Scientist: The target is a DUF3846 domain-containing protein from Streptomyces, with this sequence: MATTPNAIWIDNGGYATRITLPADPEQRVTVNRAITNSSGMEAVDLGSRFTMWIDETGGMLGSHRRPDNDLATRLAHHYNVTGKIRGPVVITGPGLALLTEEGLDDVEYDLNANAFWGAP

The starting binder is a nanobody: QVQLVESGGGLVQPGGSLRLSCAASGFTISDYIMTWVRQAPGKGPEWIAVIFRDGRTKRTDSTKGRFTISRDNAKNTLYLQMTSLKPEDTALYYCAKLPPVPRLGEPPYRGPGTQVTVSS

This is the structural model for those sequences.
Amino acid sequence: MATTPNAIWIDNGGYATRITLPADPEQRVTVNRAITNSSGMEAVDLGSRFTMWIDETGGMLGSHRRPDNDLATRLAHHYNVTGKIRGPVVITGPGLALLTEEGLDDVEYDLNANAFWGAP
Amino acid sequence: QVQLVESGGGLVQPGGSLRLSCAASGFTISDYIMTWVRQAPGKGPEWIAVIFRDGRTKRTDSTKGRFTISRDNAKNTLYLQMTSLKPEDTALYYCAKLPPVPRLGEPPYRGPGTQVTVSS
């Protein structure tokens, strides 16, 4: 139970990995804020099944921009979300819903396809 | 040693059928998301179809339902059934193993490919 992955973390360094967010919703918010290195989170809808959580400041750290997240940006563009994504992000279902194995596979596929080939 | 070896290509008349095979060794294909990709001369790679770990499949609309991905886990082999072949299907076809942790700059492992030529 405690080690079953249920979300995707995407870092600025160009890779993504499966992670485990807490089952408790309040702890989930706290952990998600910490791993996106954000003081507050913004939800970006990726269709109806997924949400990308980013820092609410649009990736600004004071007067400076956070590093671009090229992998997250490609994923967002696949879902017709324009603009650049900056900083580390987390992928969940809507409202910090935990991803199923099917959801994890679908996000992982979209990341690979958009990193290296076109996807349908 | 991870290996992917494609076979089953060749010269075929328009309207014909081929079944491509991708024999895998050094890993279990059902543990990974597996894909077929094609590349025509002077063009970029074109994704054709994917089979997920749980056996679900997706395929590109561009082939209009003529190509079907499948696998035989007992033989550790991936297949692409091609029907109603057209000259525009002429390309090098290869299979690829998607990594569970995608990383920009580290493309998925793929085989050398098998040539399909559709000509009268």

Where do they meet?

Colleague: Numbering each chain sequentially, without an antibody scheme, the binder's CDR2 loop faces a target helix bearing Glu102, Asp105, Asp106 and Tyr109. CDR3 hydrogen-bonds to a target strand at Gly14 and Ala16, and joins the framework in covering target Trp117. All structures and binding changes here are predicted, not measured. Each variant modifies the best design so far, the reference.

Scientist: Would Arg103Asp with Leu104Phe hurt the binder's grip?

Colleague: Yes, predicted binding weakens greatly, with no reliable pose. Binder Arg103 rests on target Tyr15, and Leu104 makes a backbone hydrogen bond with target Gly14. Either charge reversal or a bulkier ring might disturb that pairing.

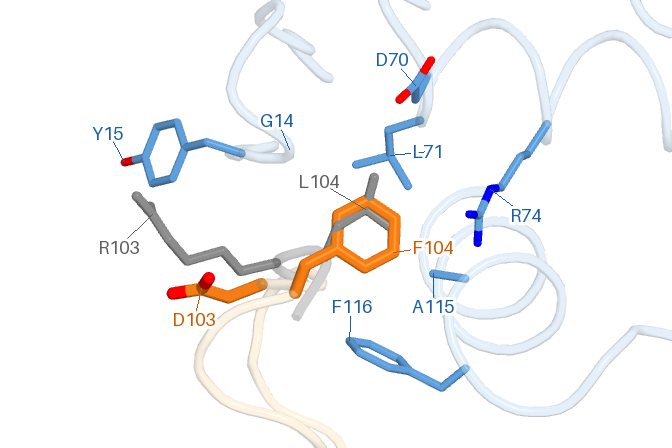
Arg103Asp and Leu104Phe, with old side chains gray and new ones orange, near target Gly14, Tyr15 and Ala115 in blue. The close-ups each come from a single predicted structure, whose polar contacts are dashed; only those that persist from model to model count as bonds in the text.

Scientist: What do Phe52His and Gly105Asn do to affinity?

Colleague: They reduce predicted affinity sharply, leaving the binder's placement uncertain. Its Phe52 lies against target Asp105 and Tyr109, where polar histidine may pack poorly. Binder Gly105 only grazes target Phe116, though its flexibility could matter.

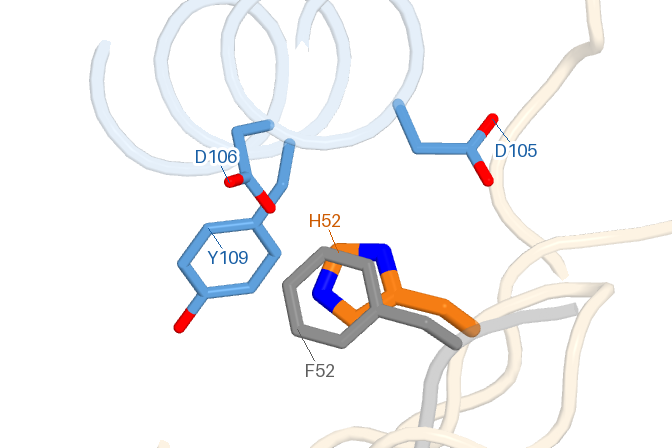
Phe52His beside target Asp105, Asp106 and Tyr109.

Scientist: Will the target be bound less tightly after Arg53Gly and Leu98Trp?

Colleague: Yes, much less tightly in the prediction, which finds no dependable pose. Glycine cannot keep Arg53's salt bridge to target Asp105, and tryptophan may crowd Leu98's place among target Tyr109, Asn112 and Trp117.

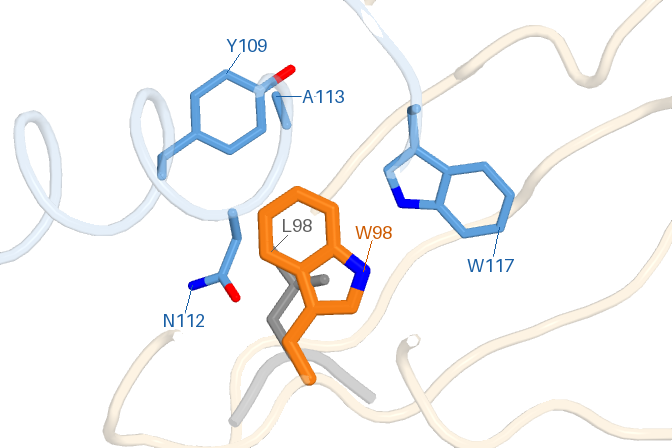
Leu98Trp among target Tyr109, Asn112 and Trp117.

Scientist: Can Pro99Leu with Pro107Asp out-bind the reference?

Colleague: Yes, it is predicted to, and becomes the reference. Binder position 99 trades packing against target Asn112 for a backbone hydrogen bond to it, plausibly because leucine has the amide hydrogen that proline lacks. Position 107 gives up packing against target Phe116 and merely brushes Ala115. Binder Ile33 gains target Glu108, while Leu104 loses target Ala115. Neither substitution can be credited alone.

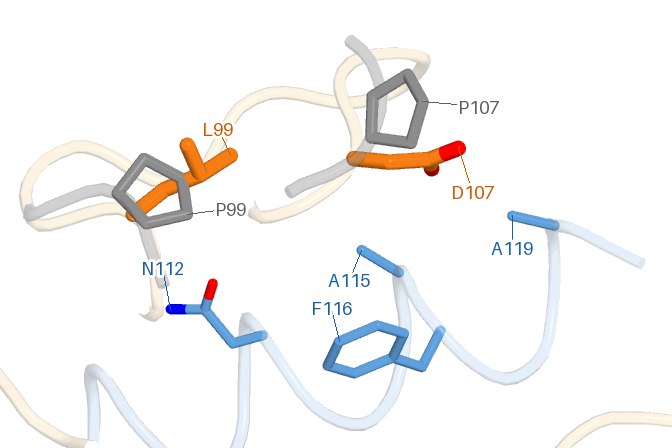
Pro99Leu and Pro107Asp near target Asn112, Ala115 and Phe116.

Scientist: Is Phe52Leu with Pro108Gln predicted to bind more strongly?

Colleague: No, it appears far weaker, without a convincing pose. Leucine removes the binder's aromatic ring from target Tyr109, and glutamine replaces a rigid proline lying against target Phe116. Either could loosen the packing.

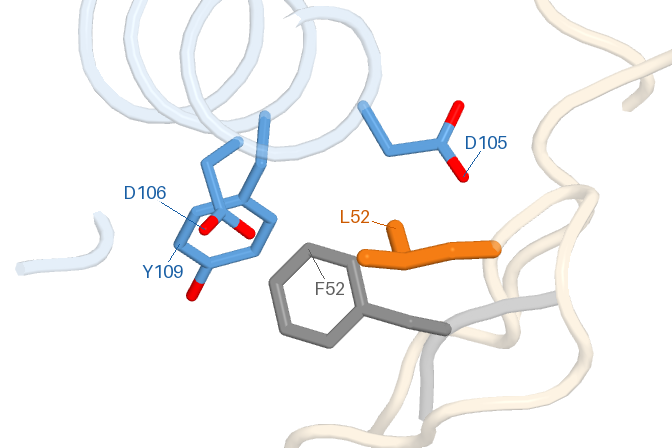
Phe52Leu beside target Asp105, Asp106 and Tyr109.

Scientist: Would Pro102His with Pro108Phe hurt the grip?

Colleague: Yes, modelled binding drops steeply and the pose is unresolved. Binder Pro102 bonds to target Ala16 through the backbone and nestles against Leu111, while Pro108 meets target Phe116. The larger rings may not fit.

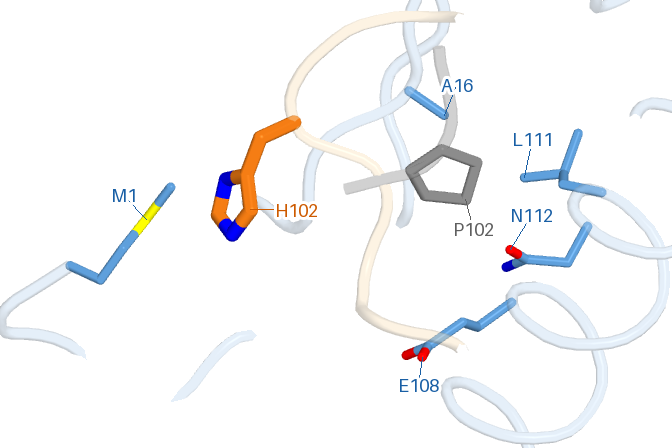
Pro102His, overlaid on the earlier design's pose, near target Ala16, Leu111 and Asn112.

Scientist: What happens to affinity with Leu104Ile and Asp107Ile?

Colleague: It is predicted to fall a long way, with no trustworthy pose. Binder Leu104 now touches target Gly14 and Asp70, and branching nearer the backbone might strain its hydrogen bond. Asp107 hardly reaches target Ala115, so isoleucine there may leave hydrophobic surface exposed.

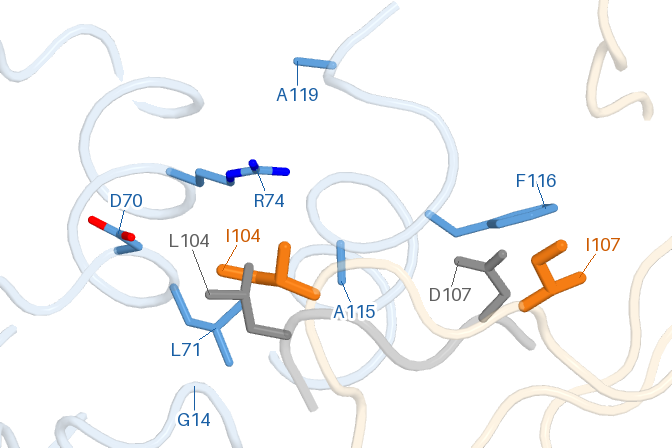
Leu104Ile and Asp107Ile near target Gly14, Asp70 and Ala115.

Scientist: Will binding be looser after Ile29Phe and Leu99Pro?

Colleague: Yes, far looser as computed, and the placement is doubtful. Proline probably removes the backbone bond to target Asn112, but the starting design accommodates Pro99, so that explanation is incomplete. Binder Ile29 has no steady target contact to explain the rest.

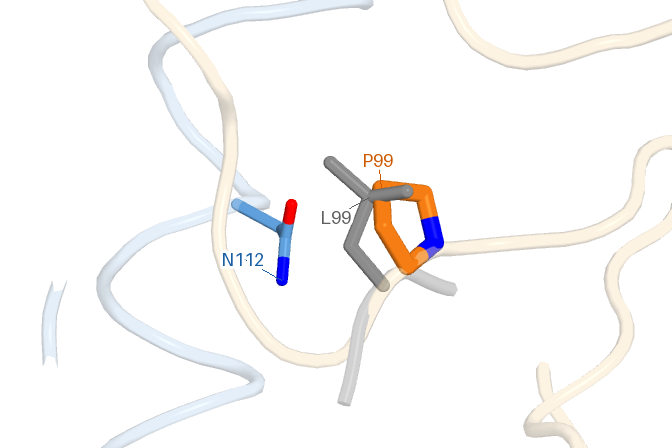
Leu99Pro beside target Asn112.

Scientist: Can Val50Asp with Arg56Asn beat the reference?

Colleague: No, its predicted binding falls far short, with no settled pose. Aspartate puts charge where binder Val50 meets target Tyr109, and asparagine cannot reproduce Arg56's salt bridges to target Glu102 and Asp106. A more negative binder probably suits this acidic helix poorly.

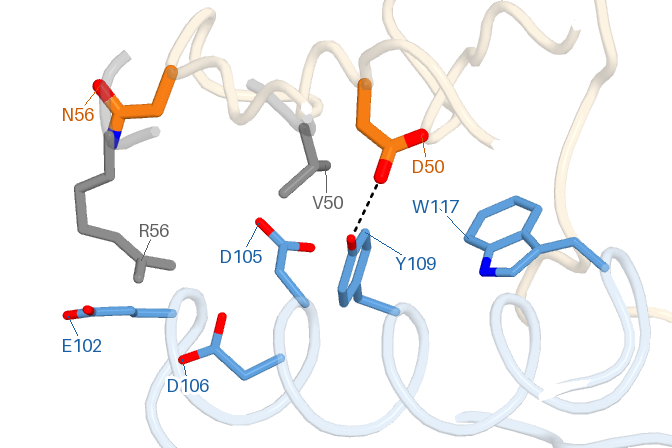
Val50Asp and Arg56Asn near target Glu102, Asp106 and Tyr109.

Scientist: Is Leu99Ser with Leu104Lys expected to bind more strongly?

Colleague: No, it appears much weaker and cannot be placed reliably. Serine could still make the backbone bond to target Asn112. Lysine adds charge where Leu104 meets target Gly14 and Asp70, which might seem helpful, so the contacts leave this unexplained.

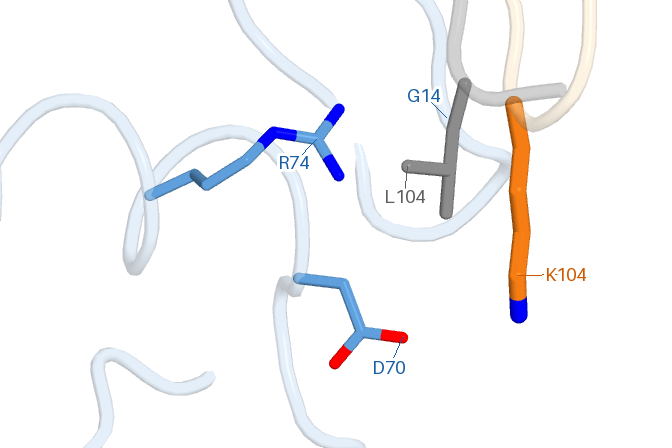
Leu104Lys near target Gly14, Asp70 and Arg74.

Scientist: Would Arg56Met with Ala96Gly weaken the hold?

Colleague: Yes, severely in the prediction, and the pose is uncertain. Methionine is long but lacks the charge to pair with target Glu102 and Asp106. Binder Ala96 has no steady contact in this reference, though glycine might loosen the base of CDR3.

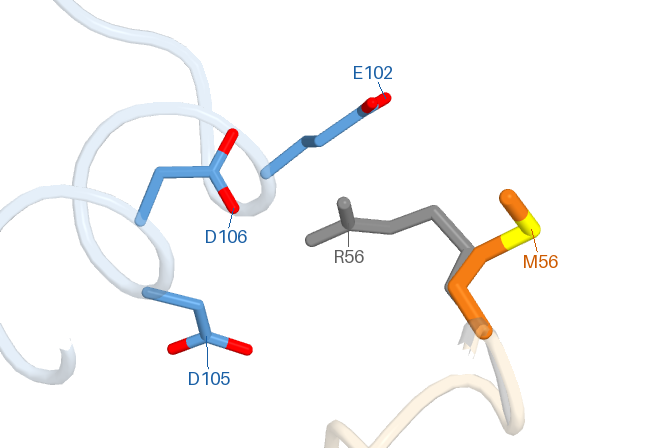
Arg56Met, overlaid on the earlier design's pose, near target Glu102, Asp105 and Asp106.

Scientist: How do Phe52Met and Pro108Gly affect affinity?

Colleague: They greatly reduce computed affinity, leaving no credible pose. Methionine offers target Tyr109 no flat ring, and glycine offers target Phe116 no side chain. Both add flexibility, which may also be costly.

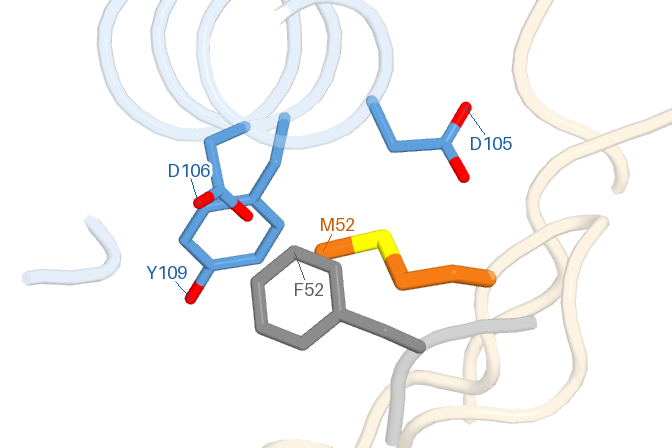
Phe52Met beside target Asp105, Asp106 and Tyr109.

Scientist: Will the target be held less tightly after Ile33Phe and Leu98Pro?

Colleague: Yes, far less tightly as modelled, with the arrangement unclear. Phenylalanine may be too large where binder Ile33 meets target Asp105 and Glu108. Proline could bend CDR3 and forfeit Leu98's packing against target Tyr109 and Asn112.

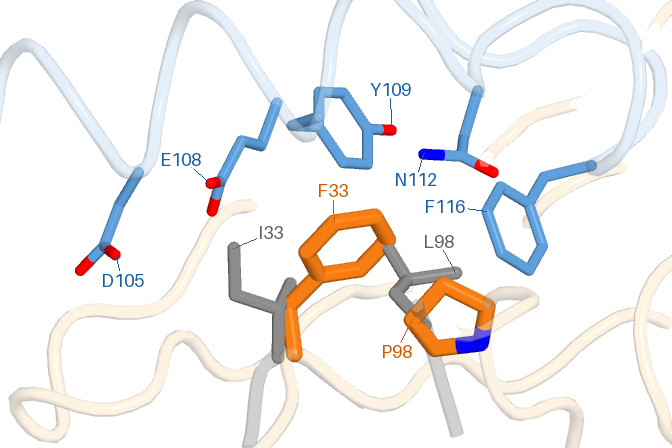
Ile33Phe and Leu98Pro near target Asp105, Glu108, Tyr109 and Asn112.

Scientist: Can Pro100Thr with Pro102Ile out-bind the reference?

Colleague: Yes, predicted binding improves, and both substitutions join the reference. Binder Ile102 keeps the backbone bond to target Ala16 and the contact with Leu111, while its other packing shifts from Ala16 to target Leu71 and Phe116. Thr100, like the proline, only skims target Glu108, and now Ala16 and Thr17 too. Binder Ile33, Leu99 and Leu104 gain target Tyr109, Phe116 and Leu71, respectively. Fuller hydrophobic packing is a plausible cause, although neither substitution is isolated.

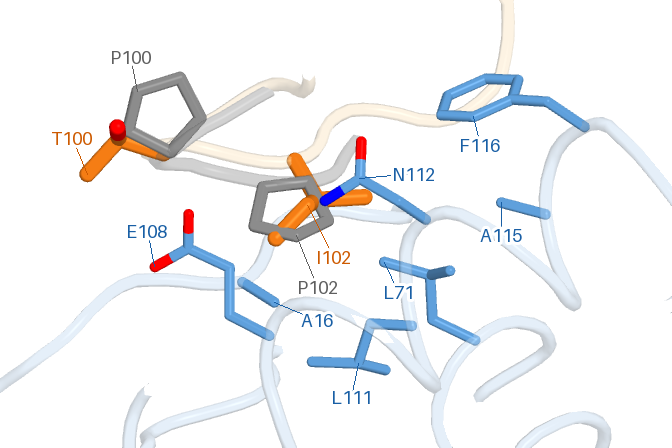
Pro100Thr and Pro102Ile near target Ala16, Leu71, Glu108, Leu111 and Phe116.

Scientist: Is Ile102Tyr with Pro108Gln predicted to bind more strongly?

Colleague: No, it looks far weaker, with no secure pose. Tyrosine may overfill Ile102's space among target Leu71, Leu111 and Phe116. Polar glutamine probably replaces Pro108 poorly against target Phe116 and Trp117.

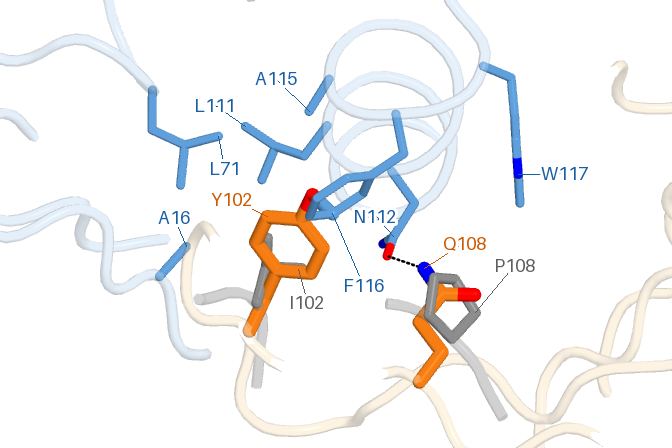
Ile102Tyr and Pro108Gln near target Leu71, Leu111, Phe116 and Trp117.

Scientist: Would Val50Ile with Thr100Tyr hurt the grip?

Colleague: Yes, a large loss is predicted, and the placement is unreliable. Isoleucine might crowd target Tyr109, which binder Val50 already touches. Alternatively, tyrosine may not fit where Thr100 grazes target Ala16, Thr17 and Glu108.

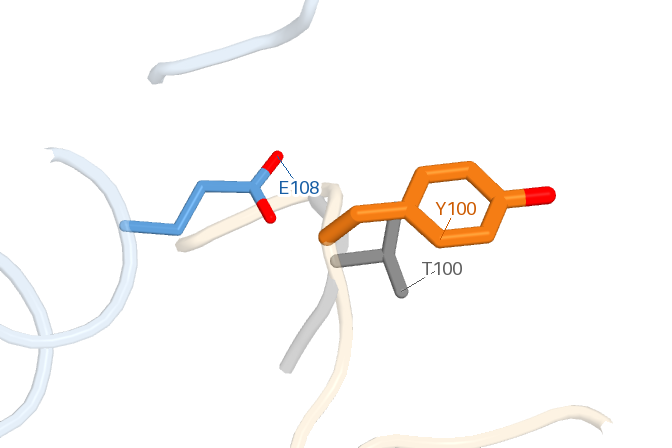
Thr100Tyr beside target Glu108.

Scientist: What do Leu99Gln and Asp107Phe do to affinity?

Colleague: They reduce predicted affinity, so the reference stands. Binder Gln99 retains the backbone bond to target Asn112 but loses Phe116, which Phe107 now packs against where aspartate only brushed it. Binder Leu104 gains target Arg74, but Val37 and Leu98 lose target Trp117, and Arg53 loses packing against target Asp105. Those losses may outweigh the gains.

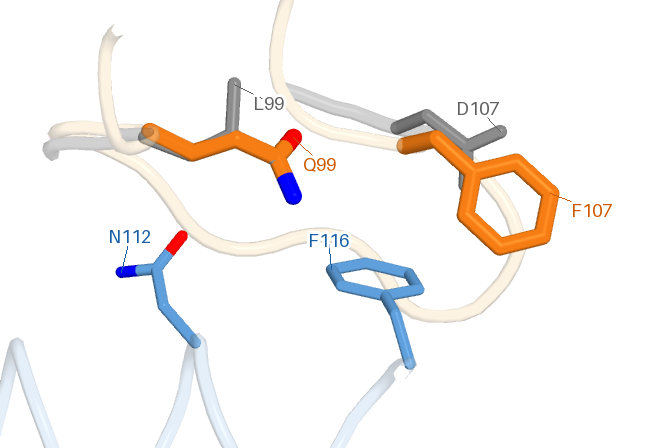
Leu99Gln and Asp107Phe near target Asn112 and Phe116.

Scientist: Which design is best overall?

Colleague: The one carrying Pro99Leu, Pro100Thr, Pro102Ile and Pro107Asp. Its predicted binding is far better than the starting design's, with moderate confidence in the interface. Its sequence is: QVQLVESGGGLVQPGGSLRLSCAASGFTISDYIMTWVRQAPGKGPEWIAVIFRDGRTKRTDSTKGRFTISRDNAKNTLYLQMTSLKPEDTALYYCAKLLTVIRLGEDPYRGPGTQVTVSS

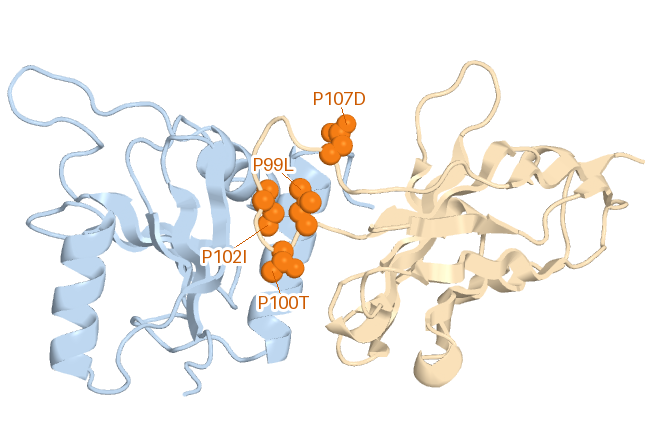
The final complex, target pale blue and binder pale orange, with side chains that differ from the start as orange spheres.

Scientist: What does this target want from a binder?

Colleague: The predictions favor a CDR3 whose backbone at positions 99, 102 and 104 bonds to target Asn112, Ala16 and Gly14, with medium-sized aliphatic side chains covering target Leu71, Leu111 and Phe116. Along the helix, they favor keeping binder Arg53 and Arg56 opposite the acidic residues, and Trp47, Val50 and aromatic Phe52 around target Tyr109. Nonpolar binder Val37, Pro45, Leu98 and Pro108 cover target Trp117.

They disfavor variants that remove those positive charges, put aromatic bulk at binder positions 98 or 102, or replace Phe52 or Leu104. Removing prolines is no general rule either, since every variant replacing Pro108 is predicted to bind far worse. Because the substitutions come in pairs, each preference at a single position remains an inference.